Questions and answers on a nanobody against a Bacteroides protein

The target is a DUF3791 domain-containing protein from Bacteroides, and the binder is a nanobody of 122 residues. Every structure and outcome below comes from a prediction model rather than a measurement, and real binding may differ. Residues are numbered sequentially along each chain.

Target: MEQFSDNEIRYAVNSIAKDIITRLVEVEGLSILEAMRLFIQSETFAKLQNVKTGLVFQSYLYIYSFLENEMKKGISE
Starting design: QVQLQESGGGLVQAGDSLRLSCTTSGSSLSFYIIGWFRQAPGEEREFGASIFGRSIISYADSVKGRFTISRDNAKNTVYLQMNSLKAEDTAVYYCAALPPFTTRGFGRLMYWGQGTQVTVSS

How does the starting design sit? All three binding loops (CDRs) touch the target. In CDR1, F31 meets target E34, and I33 meets M71 and I75. In CDR2, F52 lies against L30, L38 and M71, R54 and S55 hydrogen-bond around E28, and I56 covers E28, E68 and K72. In CDR3, L98, P100, F101 and M110 make mostly greasy contacts, while the R108 side chain hydrogen-bonds to the backbone of G74 and E77. Framework residues F37 and F47 add contacts at I75 and S76.

Is binding better after R54Y, S55K, I56H and R108L, or not? In the working design, here the starting one, R54 bonds to the backbone of E26 and V27 and, like S55, to E28. I56 and R108 sit as described above.
Result: Not better; it is predicted to be much worse. The model gives no trustworthy placement, so no new contacts can be read. One likely cost is R108L, since a leucine side chain cannot hydrogen-bond.

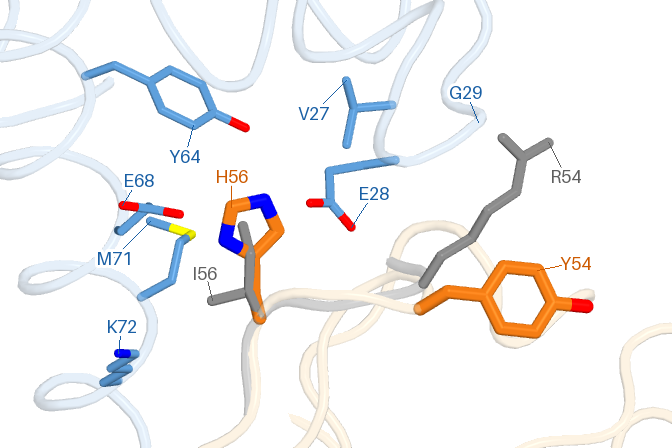
I56H and R54Y near target E28, K72 and M71, with the old side chains gray, the new ones orange and the target blue, the mutant being laid onto the earlier pose. These views use one predicted model apiece and draw its polar contacts as dashes; the discussion ignores those that don't recur across predictions.

Would S30N, F52N, S58E and M110Y leave the binder binding any differently from the working design? S30 sits loosely near L30 and E34, F52 fills the L30, L38 and M71 patch, S58 touches K72, and M110 touches I75.
Result: Yes, much more weakly, by prediction. Again no reliable pose emerges. Asparagine at 52 is probably too polar for that greasy patch, though four substitutions came together.

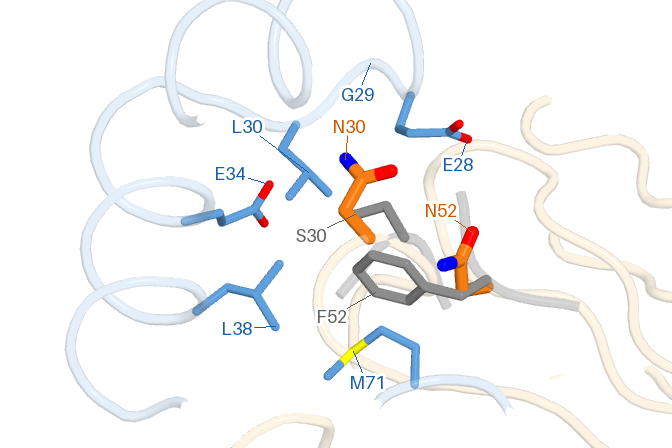
F52N and S30N near target L30, E34, L38 and M71, with the mutant laid onto the earlier pose.

How does the mutant with S55T, L98R, T102L and F106G fare against the working design? S55 hydrogen-bonds to E28 through both backbone and side chain, and L98 rests on G74 and I75. T102 and F106 have no steady target contact.
Result: It is predicted to fare better, and all four substitutions are carried forward. T55 keeps both bonds to E28. The R98 side chain bonds to the backbone of G74 and still touches I75, while L102 reaches E43. G106 touches nothing. Arginine's ability to add a hydrogen bond may help, but the shares cannot be separated.

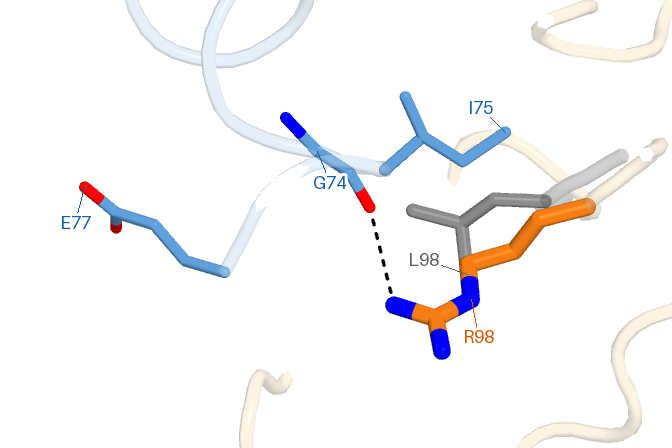
L98R near target G74, I75 and E77.

Briefly: S50I, F52Y, R54K and L102A, and binding? S50 lies lightly near K72 and I75, F52 covers L30, L38 and M71, R54 bonds to the E26 backbone and to E28, and L102 touches E43.
Result: Impairs it badly, the model predicts. I50 gains firmer contact with K72 and I75, and Y52 keeps its neighbours. K54 keeps E28 but loses the bond to E26, and A102 touches nothing, probably because alanine is so much smaller than leucine.

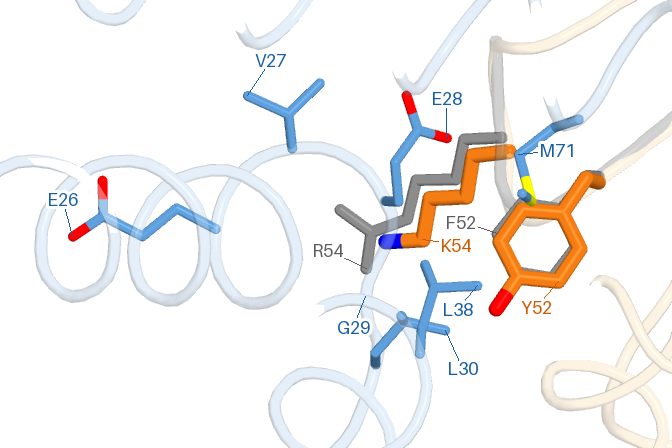
F52Y and R54K near target E26, E28, L30, L38 and M71.

Is binding better after I56R, I57Y, F101E and L102T, or not? I56 covers E28, E68 and K72, I57 lies loosely by K72, F101 touches Q41, and L102 touches E43.
Result: Not better; the prediction is much worse. No dependable pose is available. F101E swaps a greasy aromatic ring for a negative charge, which may be one of the costs.

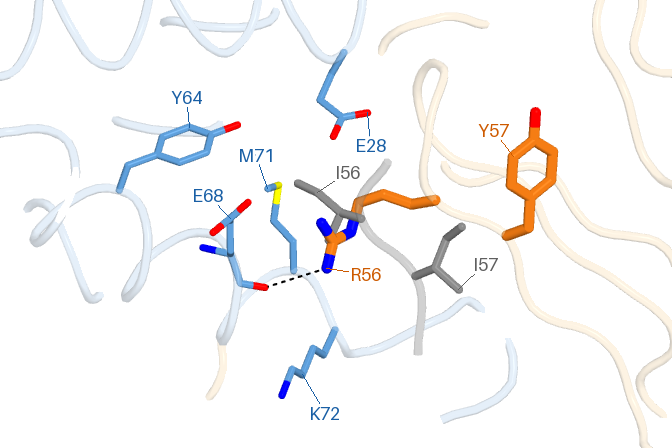
I56R and I57Y near target E28, E68, M71 and K72.

Would I33S and I56V leave the binder binding any differently from the working design? I33 rests on G74 and I75, and I56 on E28, E68 and K72.
Result: Yes, more weakly, it is predicted. S33 keeps only I75, and V56 keeps only K72. Both new side chains are smaller, and serine is also polar, so lost greasy contact is a likely reason.

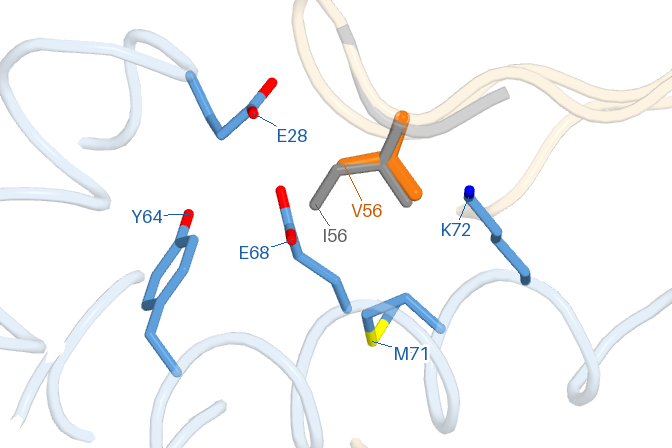
I56V near target E28, E68, M71 and K72.

How does the mutant with F31L, I33K, R98L and L102T fare against the working design? F31 touches E34, I33 touches G74 and I75, R98 bonds to the G74 backbone, and L102 touches E43.
Result: It is predicted to fare much worse. L31 now meets E34 and L38. The K33 side chain bonds to the backbone of M71, K72 and K73, yet F52 loses L30 and S58 loses K72. L98 falls back on G74 and I75, and T102 touches nothing. A positive lysine close to K72 and K73 may be unfavourable.

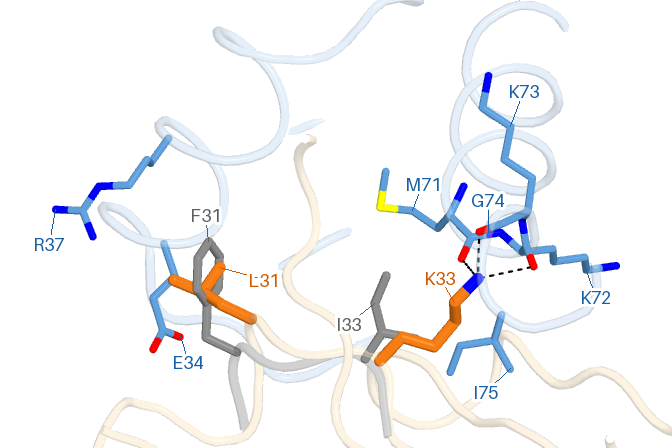
I33K and F31L near target E34, K72, K73, G74 and I75.

Briefly: I56L and R98G, and binding? I56 covers E28, E68 and K72, and R98 bonds to the G74 backbone and rests on I75.
Result: Impairs it, by prediction. L56 loses K72, and G98 touches nothing, as expected of a residue without a side chain. R108 gains bonds to the backbone of E70 and M71, and L102 gains K73, but I33, P100 and M110 each lose a contact.

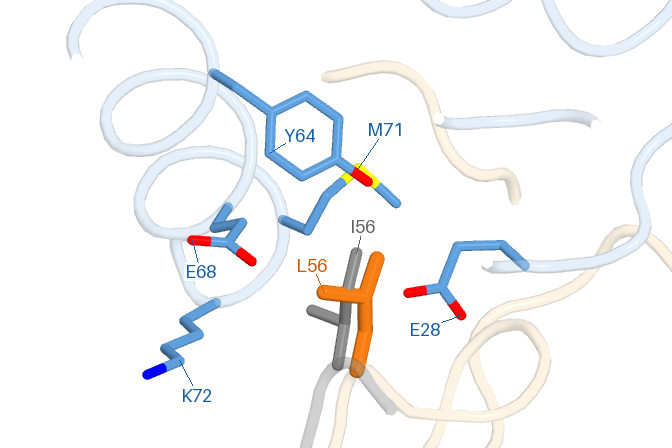
I56L near target E28, E68, M71 and K72.

Is binding better after I57L and S58R, or not? I57 lies loosely by K72, and S58 rests on K72.
Result: Not better; much worse, the model expects. It offers no reliable pose. Arginine is far larger than serine and may not fit there.

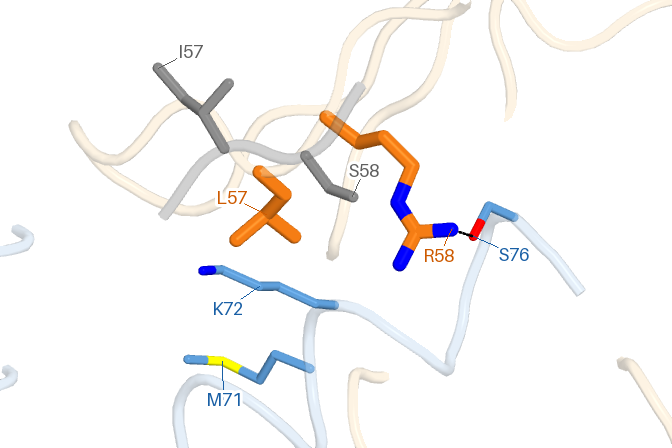
S58R and I57L near target M71, K72 and S76.

Would F31L and P100M leave the binder binding any differently from the working design? F31 touches E34, and P100 touches L38 and M71.
Result: Yes, more strongly, it is predicted, and both substitutions are carried forward. L31 touches L30 as well as E34, and M100 keeps L38 and M71. R98 loses its bond to G74, so the contacts only partly explain the gain.

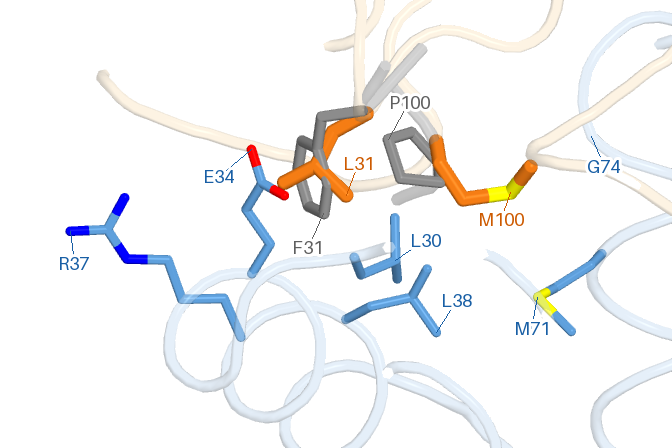
F31L and P100M near target L30, E34, L38 and M71.

How does the mutant with L31Y, S50W, G53N and I56Y fare against the working design? L31 touches L30 and E34, S50 lies lightly near K72 and I75, G53 is close to E28, and I56 covers E28, M71 and K72.
Result: It is predicted to fare much worse, despite added contacts. Y31 reaches E34, R37, L38 and Q41, W50 and Y56 reach I75, and N53 reaches E28. But S30 loses its bond to E34, I33 loses G74, and F37 loses I75. The added bulk may push neighbours out of place.

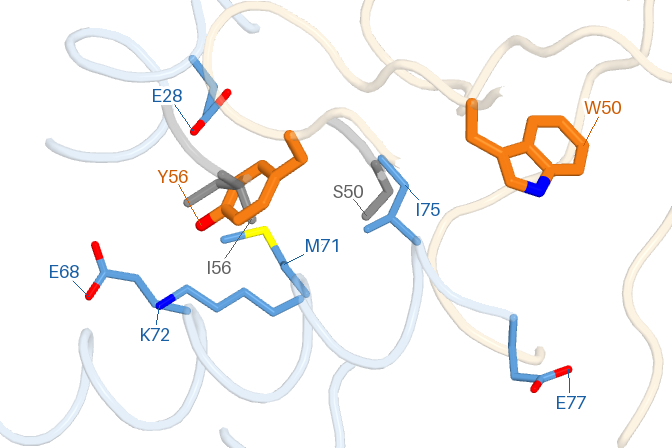
I56Y and S50W near target E28, M71, K72 and I75.

Briefly: R54G, I56L, A97V and L102T, and binding? R54 bonds to the E26 backbone and to E28, I56 covers E28, M71 and K72, A97 sits near I75, and the L102 backbone bonds to Q41.
Result: Impairs it badly, by prediction. G54 keeps backbone bonds to E28 but loses E26, since glycine has no side chain to reach it. L56 loses K72, and V97 and T102 have no steady contact.

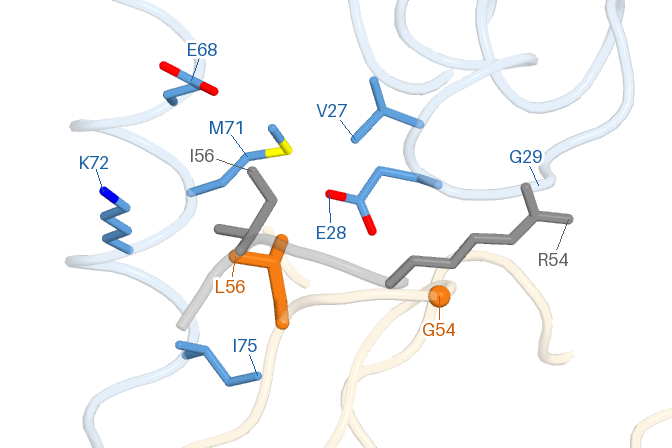
I56L and R54G near target E28, M71, K72 and I75.

Is binding better after L31Y, I56V, S58D and M100I, or not? L31 touches L30 and E34, I56 covers E28, M71 and K72, S58 rests on K72, and M100 on L38 and M71.
Result: Not better; it is predicted to be worse. Y31 keeps only E34, V56 holds E68 and K72, and D58 stays on K72. I100 has only loose contact near L38 and loses M71, perhaps because isoleucine is shorter than methionine.

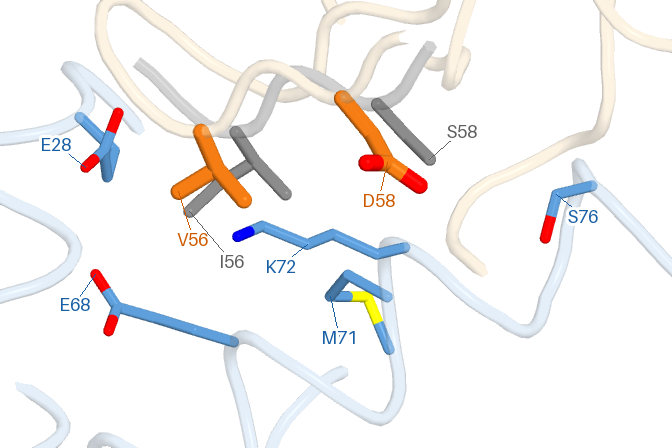
I56V and S58D near target E28, E68, M71 and K72.

Would S30R, G53S, I56V and I57L leave the binder binding any differently from the working design? S30 bonds to E34, G53 is close to E28, I56 covers E28, M71 and K72, and I57 lies loosely by K72.
Result: Yes, much more weakly, the model predicts. Yet R30 forms a salt bridge with E34, and S53 bonds to E28. V56 loses E28, L57 is unchanged, and L31, I33 and F47 each lose a contact. The contacts do not explain so large a drop.

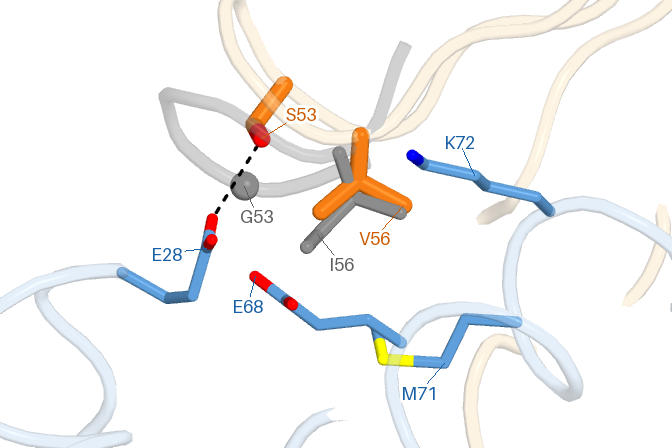
I56V and G53S near target E28, E68, M71 and K72.

How does the mutant with S58N and F101R fare against the working design? S58 rests on K72, and F101 on R37 and Q41.
Result: It is predicted to fare worse. The N58 side chain gains a bond to the K72 backbone, but R101 touches nothing steadily and L31 loses L30. Trading a greasy ring for a charge at 101 is a plausible cost.

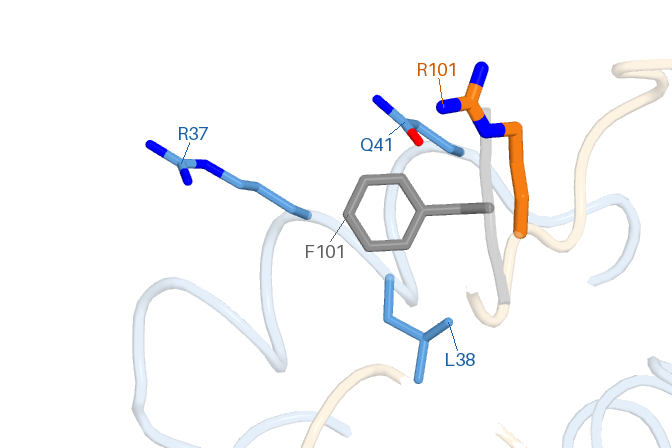
F101R near target R37, L38 and Q41.

Briefly: S30G, I33V, T103R and L109Y, and binding? S30 bonds to E34, I33 touches G74 and I75, and T103 and L109 have no steady contact.
Result: Improves it, by prediction, and all four substitutions are carried forward. The binder shifts on the target. The G30 backbone bonds to E34, V33 keeps I75, and R103 forms a salt bridge with E43. Y109 touches nothing. Elsewhere S28 bonds to R37, though F37 and F47 lose I75. The pairing of opposite charges at R103 and E43 probably helps.

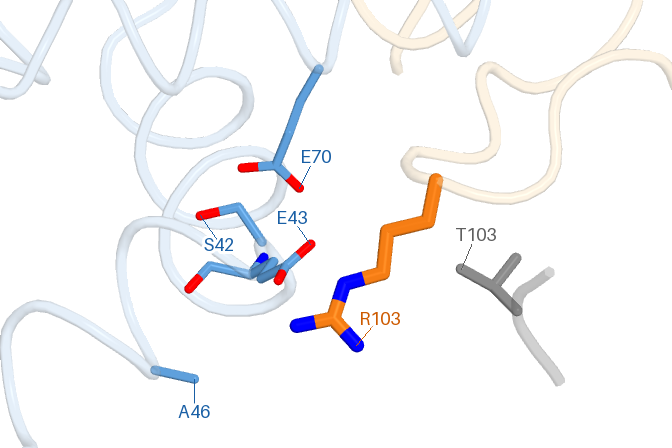
T103R near target E43, S42, A46 and E70, with the old binder laid onto the new pose.

Is binding better after I57L, L102N, R103I and Y109D, or not? I57 lies loosely by I75, L102 now covers L38, S42, E70 and M71, R103 pairs with E43, and Y109 touches nothing.
Result: Not better; the prediction is much worse. The pose shifts again. L57 meets I75, and F101 moves onto L38, S42 and L67, but N102 and D109 touch nothing and I103 reaches only Q41. An uncharged isoleucine cannot keep the salt bridge.

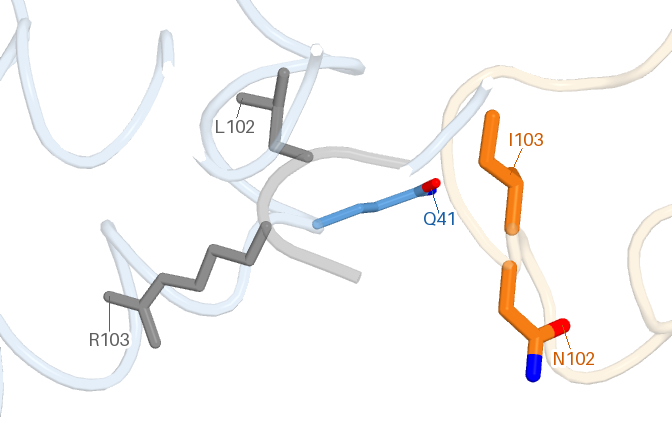
L102N and R103I near target Q41, with the old binder laid onto the new pose.

Which design is the overall best? It is the working design that came from S30G, I33V, T103R and L109Y, and it is predicted to bind far better than the start.

Final design: QVQLQESGGGLVQAGDSLRLSCTTSGSSLGLYVIGWFRQAPGEEREFGASIFGRTIISYADSVKGRFTISRDNAKNTVYLQMNSLKAEDTAVYYCAARPMFLRRGGGRYMYWGQGTQVTVSS

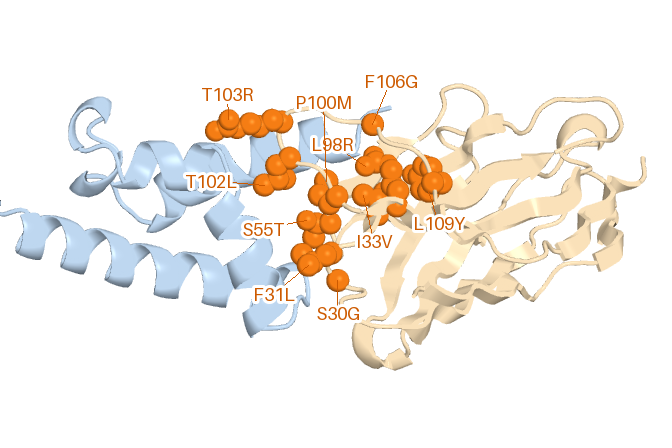
The whole final complex, with the target pale blue, the binder pale orange and the side chains that differ from the start shown as orange spheres.

What does this target want from a binder? No substitution was tried alone, so these are leanings that the predictions favor, not proofs. Around E28, they favor R54 and a small hydroxyl residue at 55, here T55; tyrosine, lysine and glycine at 54 all came in weaker mutants. Over E28, M71, K72 and I75, they favor I56: histidine, arginine, tyrosine, valine and leucine there never came with a gain.

For the greasy patch around L38 and M71, they favor F52, M100 and L102. Polar or shorter replacements at 102 always accompanied losses. Position 33 seems to want a greasy side chain facing I75, as valine does, rather than serine or lysine. Leucine at 31 looks preferable to tyrosine.

At the edges, charge appears useful where it has a partner: R103 with E43, and R98 with the backbone of G74 and I75. What should be avoided? The predictions advise against charge at 101, against anything larger than serine at 58, and against counting contacts alone, since several mutants gained some and were still predicted to bind worse.